# Mutating a nanobody against an archaeal DUF4258 protein

The target was a DUF4258 domain-containing protein from Archaea: MMITKHALLRMQQRGIDENMVSSAILNPDETNDSFGKRKLARKTIGDKTLEVVYIKEEDITVITVYWLEET

The starting nanobody, numbered sequentially along its chain, was: EVQLVESGGGLVQPGGSLTLSCAASGFTFSDYFMAWYRQAPGKKRELVAGISDEGDTLYADSVKGRFTISRDNAKNSVYLQMNSLRAEDTAVYYCAAGMHISPLHLHGIDYWGQGTLVTVSS

Folding the sequences together gives this model.
Amino acid sequence: MMITKHALLRMQQRGIDENMVSSAILNPDETNDSFGKRKLARKTIGDKTLEVVYIKEEDITVITVYWLEET
Amino acid sequence: EVQLVESGGGLVQPGGSLTLSCAASGFTFSDYFMAWYRQAPGKKRELVAGISDEGDTLYADSVKGRFTISRDNAKNSVYLQMNSLRAEDTAVYYCAAGMHISPLHLHGIDYWGQGTLVTVSS
């Protein structure tokens, strides 16, 4: 799994660690497609929902991450 | 410093046409998804059209067939051609850049322009 510089910055800004990102990609609550090759994985962690934007080719590349509003 | 600068807004009659432009700087334009959002007074900001880094497009149902989004990576610019304009298209139109475009939330947007006003009135 590769994480872009953009995604690393967003992880630092938003208090999202690599374990949360890996958990959302490997064991998502929900997945959806975005435009082109980008995919979405959602996972509830505590009282917040994480959304991870990634590309899956040979490897997974994390493009960005953010918290959705509380469920 | 990132900048998104919209232009081309104005007053237009119903049934008329207008072209919005957005010039981008301060980031790698070809890596970003670009979008137009709009906000009418008292309403939430809504997605109008989006275009991926590879040129795939998405339109709100209310503008489908009337509006066309395009991008020019050589000029770091995104455009919105608006045809068959209606009074309900009156809003401030915002250029946006991000890594995901959603009609349901704005969390995938990283940068916003200042907005350009479009008024459709007889």

Every structure and binding outcome here was computationally predicted, not measured.

## The CDR2 and CDR3 loops

The first variant carried T57R, at a CDR2 threonine that only grazed the target's F35. The mutation seemed to leave predicted affinity about where it was. The arginine found no lasting partner on the target, and the starting nanobody remained the parent sequence.

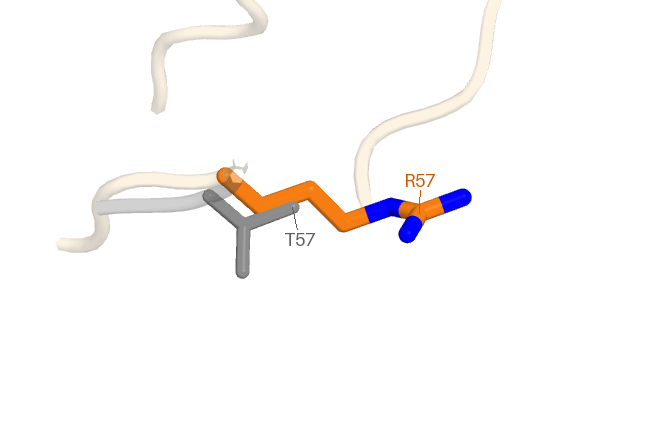
T57R, with the old side chain gray and the new one orange; target residues, blue in other close-ups, are too distant to be drawn. These views use one predicted model apiece and draw its polar contacts as dashes; a bond that most other predictions lack is treated as absent in the text.

M99Y/G108H changed CDR3, where M99 nestled against the target's H6, I63 and T64 and hydrogen-bonded through its backbone to R38, while G108 brushed target Y66. The variant showed a large loss of predicted affinity. No reliable pose emerged; the added rings may have crowded the interface, but either could have been responsible.

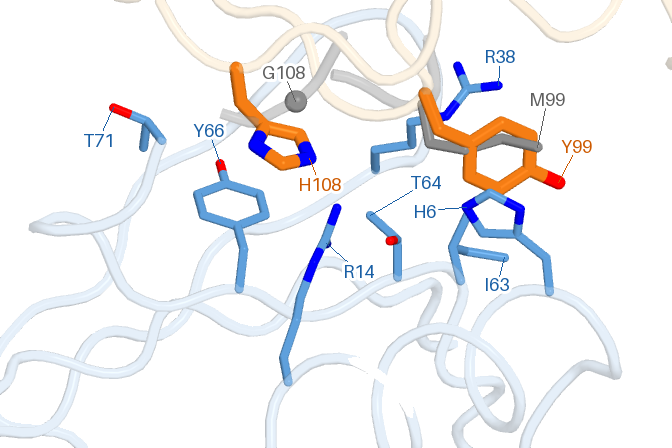
M99Y/G108H, with target residues including H6, R38, I63, T64 and Y66.

S52M/D56L replaced a CDR2 serine resting on target F35 and an aspartate at the fringe of F35 and G36. Owing to this pair, the modelled complex weakened sharply. The binder could not be placed with confidence, so crowding beside F35 is only a possible explanation.

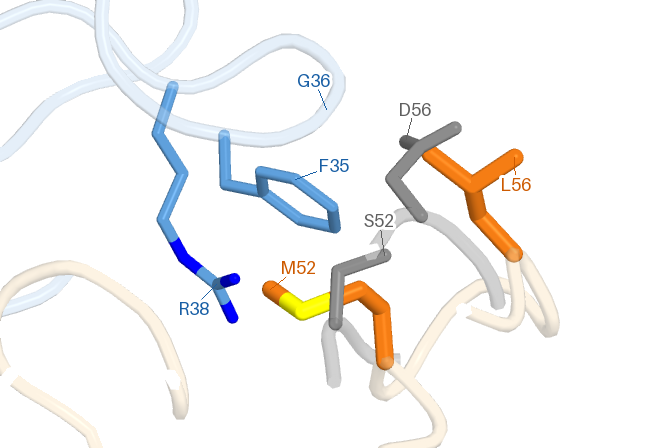
S52M/D56L, with target F35, G36 and R38.

D110L changed the CDR3 aspartate that formed a salt bridge with target R10. When assessed, the binder was predicted to fall far short of the parent sequence. Its pose was uncertain, but leucine cannot pair with arginine's positive charge, which suggests that the salt bridge mattered.

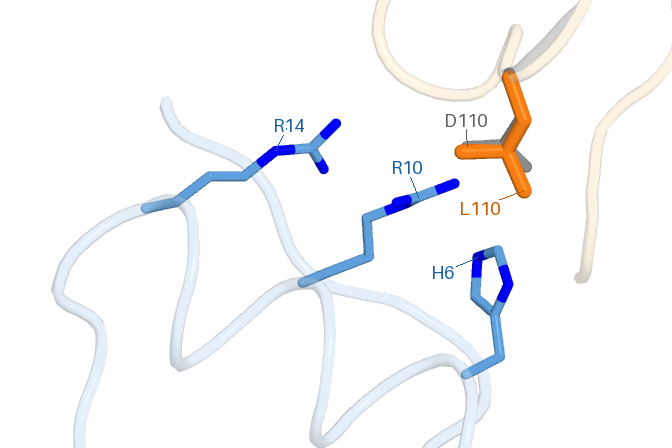
D110L laid onto the parent's pose, with target H6, R10 and R14.

F33I/L58M altered two binder residues lying against target F35, with F33 of CDR1 also touching R38. The predictions indicated that the pair likely left complex formation unaffected, and it was not kept. Both replacements preserved those contacts, suggesting some latitude among hydrophobic side chains. Elsewhere in the binder, D56 settled onto target F35, H107 hydrogen-bonded to the backbone of target L68 and E70, and H105 lost its contact with L68.

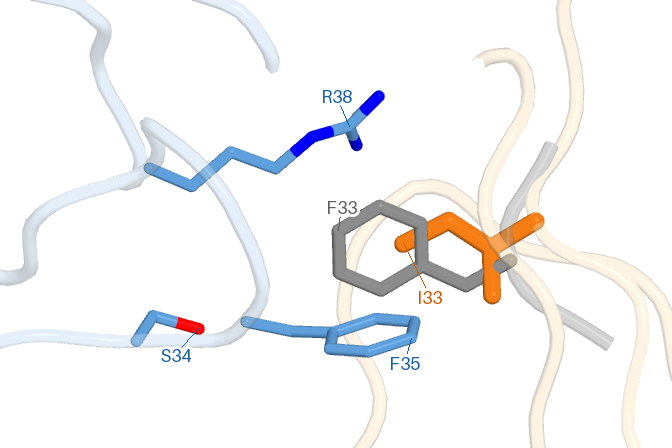
F33I, with target S34, F35 and R38.

S52F changed only the binder serine that sat against target F35. It appeared to leave predicted affinity far lower. There was no dependable pose to inspect, but both variants that enlarged position 52 fared badly, hinting at little room there.

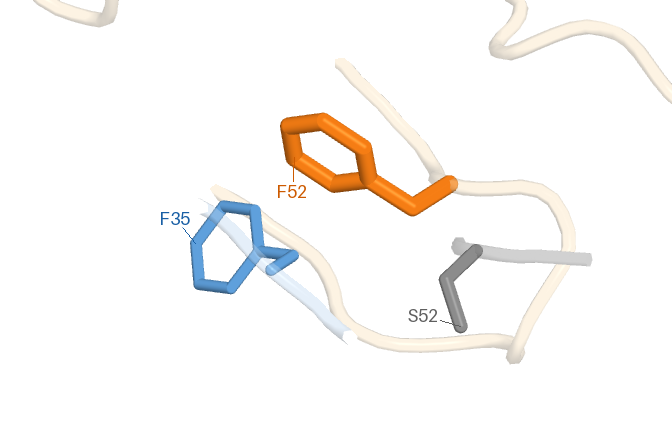
S52F, with target F35.

## CDR3 and the strands around target T64 and Y66

In H107N/G108A, the original histidine leaned on the target's Y66 and L68, and the glycine hardly reached Y66. This variant brought a gain in predicted affinity and became the parent sequence.

N107 lay against target Y66 and E69 and hydrogen-bonded to the backbone of W67, while A108 rested on Y66. The binder's D56, H100 and D110 gained packing against target F35, S34 and R10, respectively, and its H105 lost a hydrogen bond to target E51 and contact with Y66. An amide suits an exposed strand backbone and a methyl group suits an aromatic ring, so either mutation, or both, may have helped.

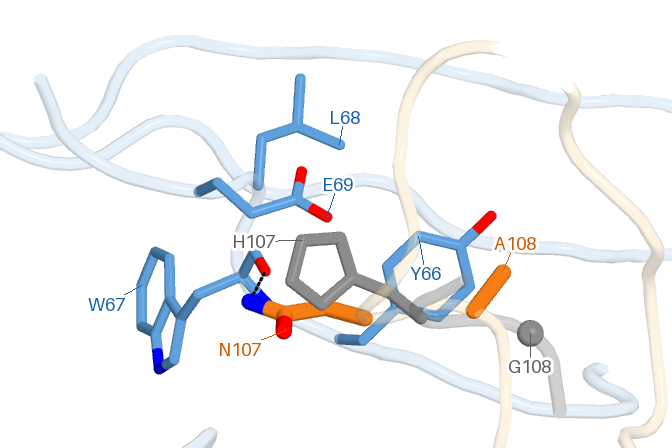
H107N/G108A, with target Y66, W67, L68 and E69.

M99E/N107R replaced the methionine lodged against target H6, I63 and T64, along with the new asparagine bonded to target W67. With these mutations, the computed complex weakened greatly. No trustworthy pose was found. Burying a charge at 99 or losing the compact amide at 107 could each have been costly.

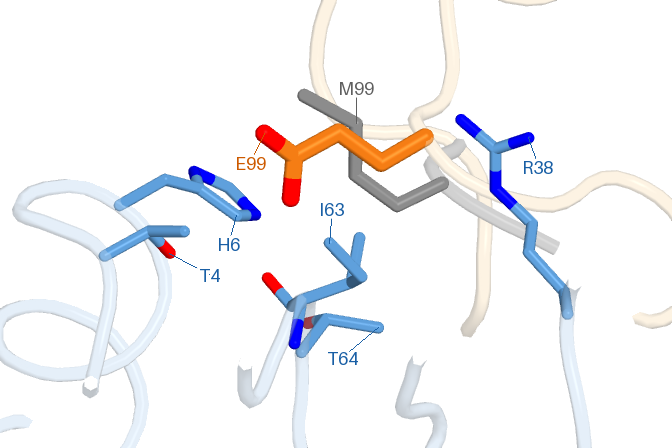
M99E, with target T4, H6, R38, I63 and T64.

## Around target F35, G36 and R38

D56E lengthened the binder aspartate that now touched target F35. On assessment, the binder was predicted to perform much like the parent sequence, so D56 stayed. The glutamate kept the F35 contact and added a hydrogen bond to the backbone of target G36, without evident benefit.

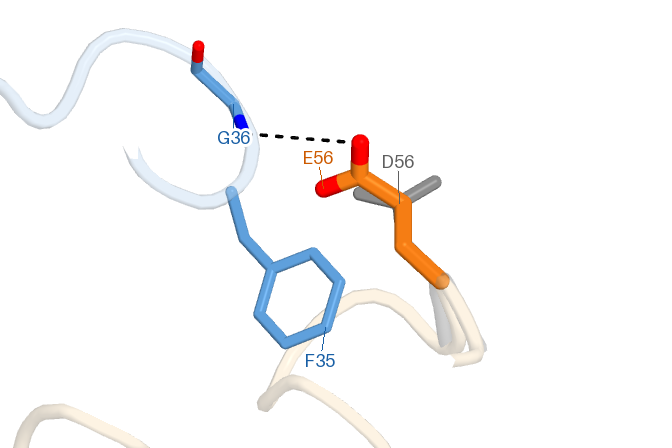
D56E, with target F35 and G36.

D31T changed a CDR1 aspartate that, in this parent, only skimmed target R38. By the predictions, it likely favored complex formation, and it joined the parent sequence. T31 hydrogen-bonded to R38 through its backbone, as D31 had in the starting nanobody. Threonine may therefore have helped indirectly, by influencing the loop's shape.

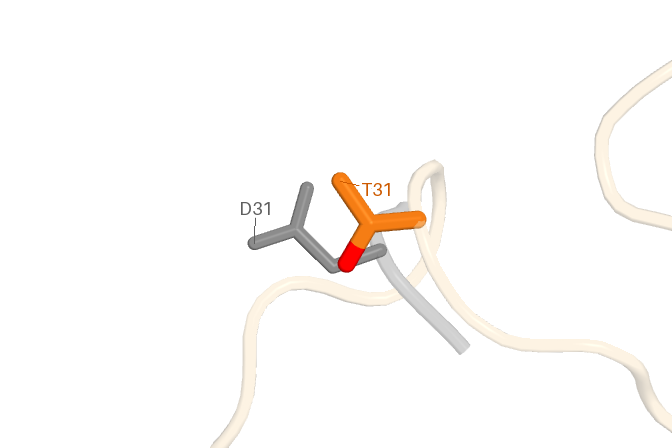
D31T, with no target residue near enough to be drawn.

## The edges of the interface

H105S shortened a CDR3 residue that lay against target L68. It seemed to leave predicted affinity much lower. The serine still touched L68 and hydrogen-bonded to the backbone of target E69, and binder H100 gained contact with target V53, although T31 lost its bond to target R38. These changes do not readily explain so large a drop.

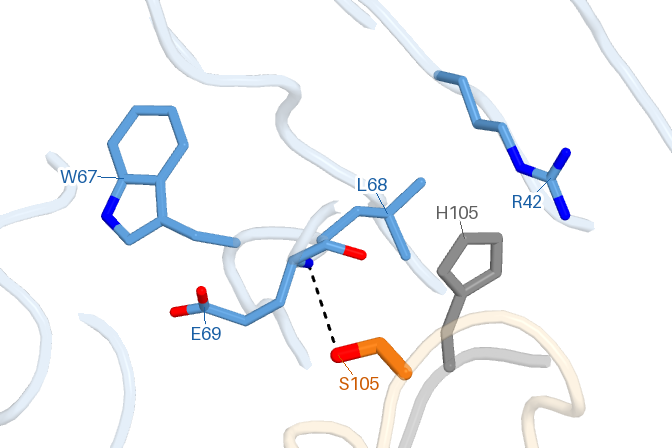
H105S, with target R42, W67, L68 and E69.

D56P/Y111M replaced the aspartate beside target F35 and a CDR3 tyrosine hydrogen-bonded to target R10. The result was a large predicted loss of affinity. Neither new residue held a steady contact, though binder H105 gained a hydrogen bond to target R42. Proline may have distorted CDR2, and methionine lacks tyrosine's hydroxyl, but their effects could not be separated.

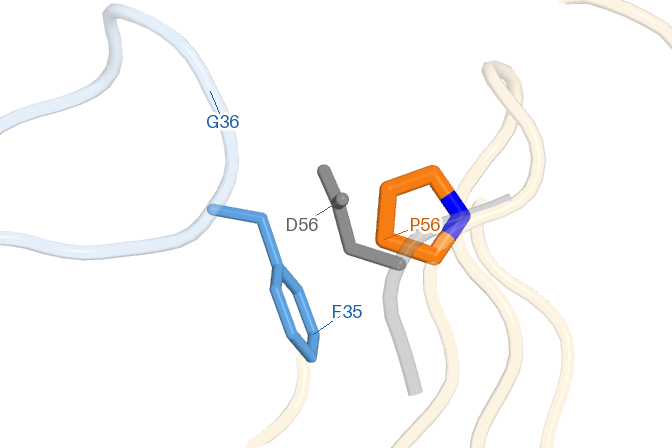
D56P, with target F35 and G36.

## CDR3 across the target's strands

M99F put an aromatic ring in place of the methionine that met target H6, I63 and T64 and bonded through its backbone to R38. Owing to this mutation, the modelled complex became far weaker. F99 kept only the H6 and I63 contacts, and the pose shifted. In CDR1, T31 and F33 let go of target R38, and Y32 of target H6. New contacts from binder H100, I101 and S102 to target R38, T64 and S34, respectively, did not compensate. A rigid ring probably could not fit where flexible methionine had.

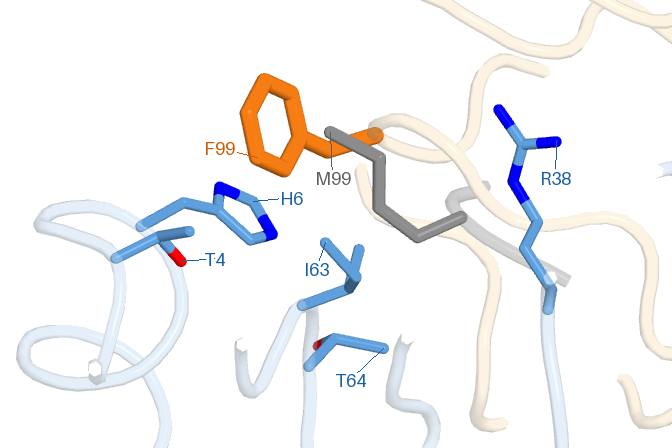
M99F, with target T4, H6, R38, I63 and T64.

H100N exchanged a histidine that hydrogen-bonded to target S34 and pressed against S34 and L40. The binder was predicted to roughly match the parent sequence, which was retained. Asparagine kept the S34 bond, added one to target Y66 and moved its packing to V53, apparently an even trade.

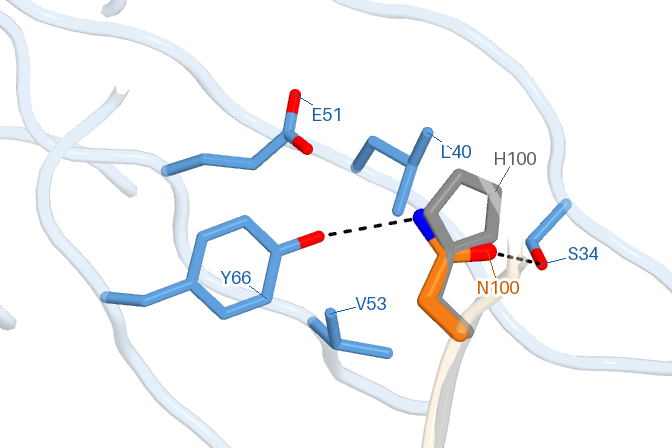
H100N, with target S34, L40, E51, V53 and Y66.

L106T changed a leucine in only glancing contact with target E69. In the predictions, it likely disfavored complex formation. Threonine made no persistent contact, and the interface offers little explanation; leucine may have supported the loop itself.

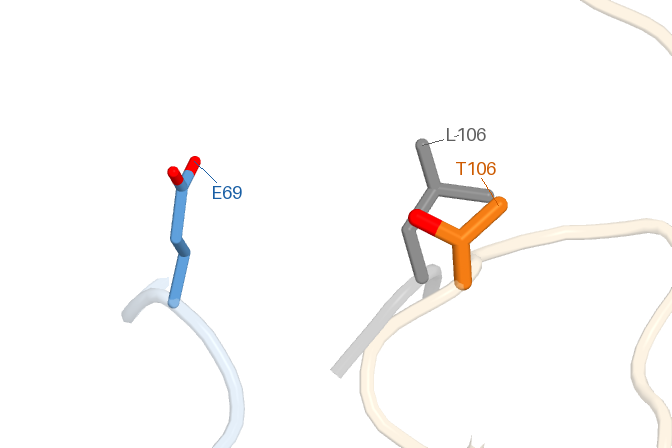
L106T, with target E69.

H100T returned to the histidine beside target S34 and L40. Predicted affinity appeared to end up far lower. Threonine kept the S34 hydrogen bond and touched target V53 and Y66, while binder I101 met target F35 and T31 lost its bond to target R38. Since asparagine was tolerated without the L40 contact, threonine's shorter reach or its branching near the backbone is the more plausible cause.

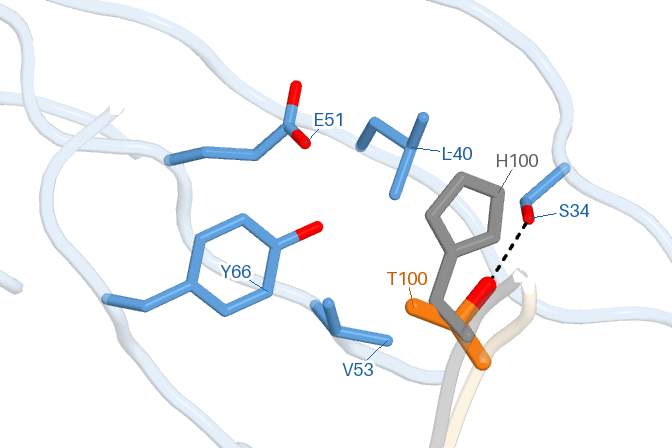
H100T, with target S34, L40, E51, V53 and Y66.

## CDR2 beside target F35

D56E was tried again at the aspartate touching target F35, now in a parent carrying T31. This variant gave a predicted affinity gain and was carried forward. As before, glutamate lay against F35 and reached the backbone of target G36, while binder T31 lost its bond to target R38. The extra reach may have helped, but the contacts do not explain why it paid off only after D31T.

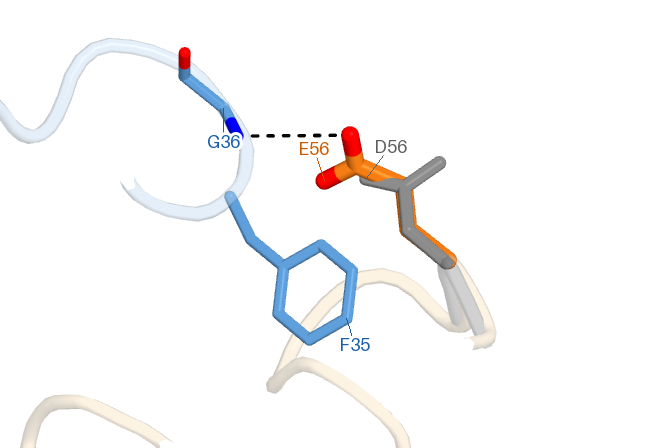
D56E in the parent carrying T31, with target F35 and G36.

## The whole interface

The best design combined D31T/D56E/H107N/G108A and was predicted, with a confidently modelled interface, to bind far better than the starting nanobody: EVQLVESGGGLVQPGGSLTLSCAASGFTFSTYFMAWYRQAPGKKRELVAGISDEGETLYADSVKGRFTISRDNAKNSVYLQMNSLRAEDTAVYYCAAGMHISPLHLNAIDYWGQGTLVTVSS

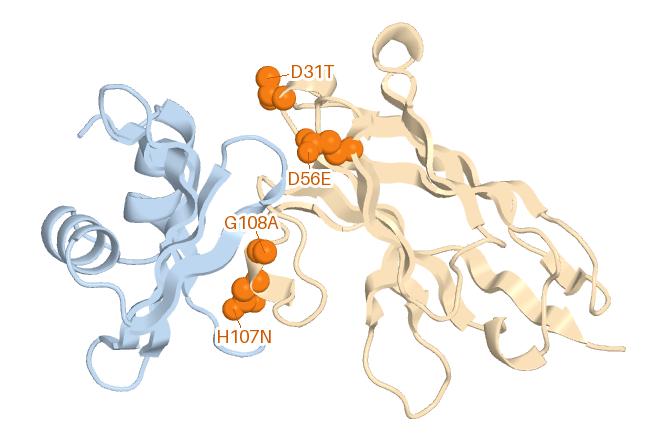
The final complex, with the target pale blue, the binder pale orange and the side chains of D31T/D56E/H107N/G108A as orange spheres.

The predictions favor a binder whose CDR3 places a flexible, hydrophobic methionine at 99 against the target's H6, I63 and T64, with histidine or asparagine at 100 to hydrogen-bond to target S34. They favor asparagine at 107 together with alanine at 108 along target Y66 and W67. They also support keeping an acid at 110, which in the final model paired with target R10 and R14, and the neighboring Y111, although that tyrosine was never changed alone.

Around target F35, the preferred binder has hydrophobic residues at 33 and 58, a small serine at 52 and, with threonine at 31, a glutamate at 56 that reaches target G36. Binder Y32 supplies a hydrogen bond to target H6 but was not varied.

The predictions argue against bulk at 52, rings and possibly charge at 99, threonine at 100 and leucine at 110. They also favor leaving the binder's H105 and L106 in place, since replacing either cost more than its modest contacts would suggest.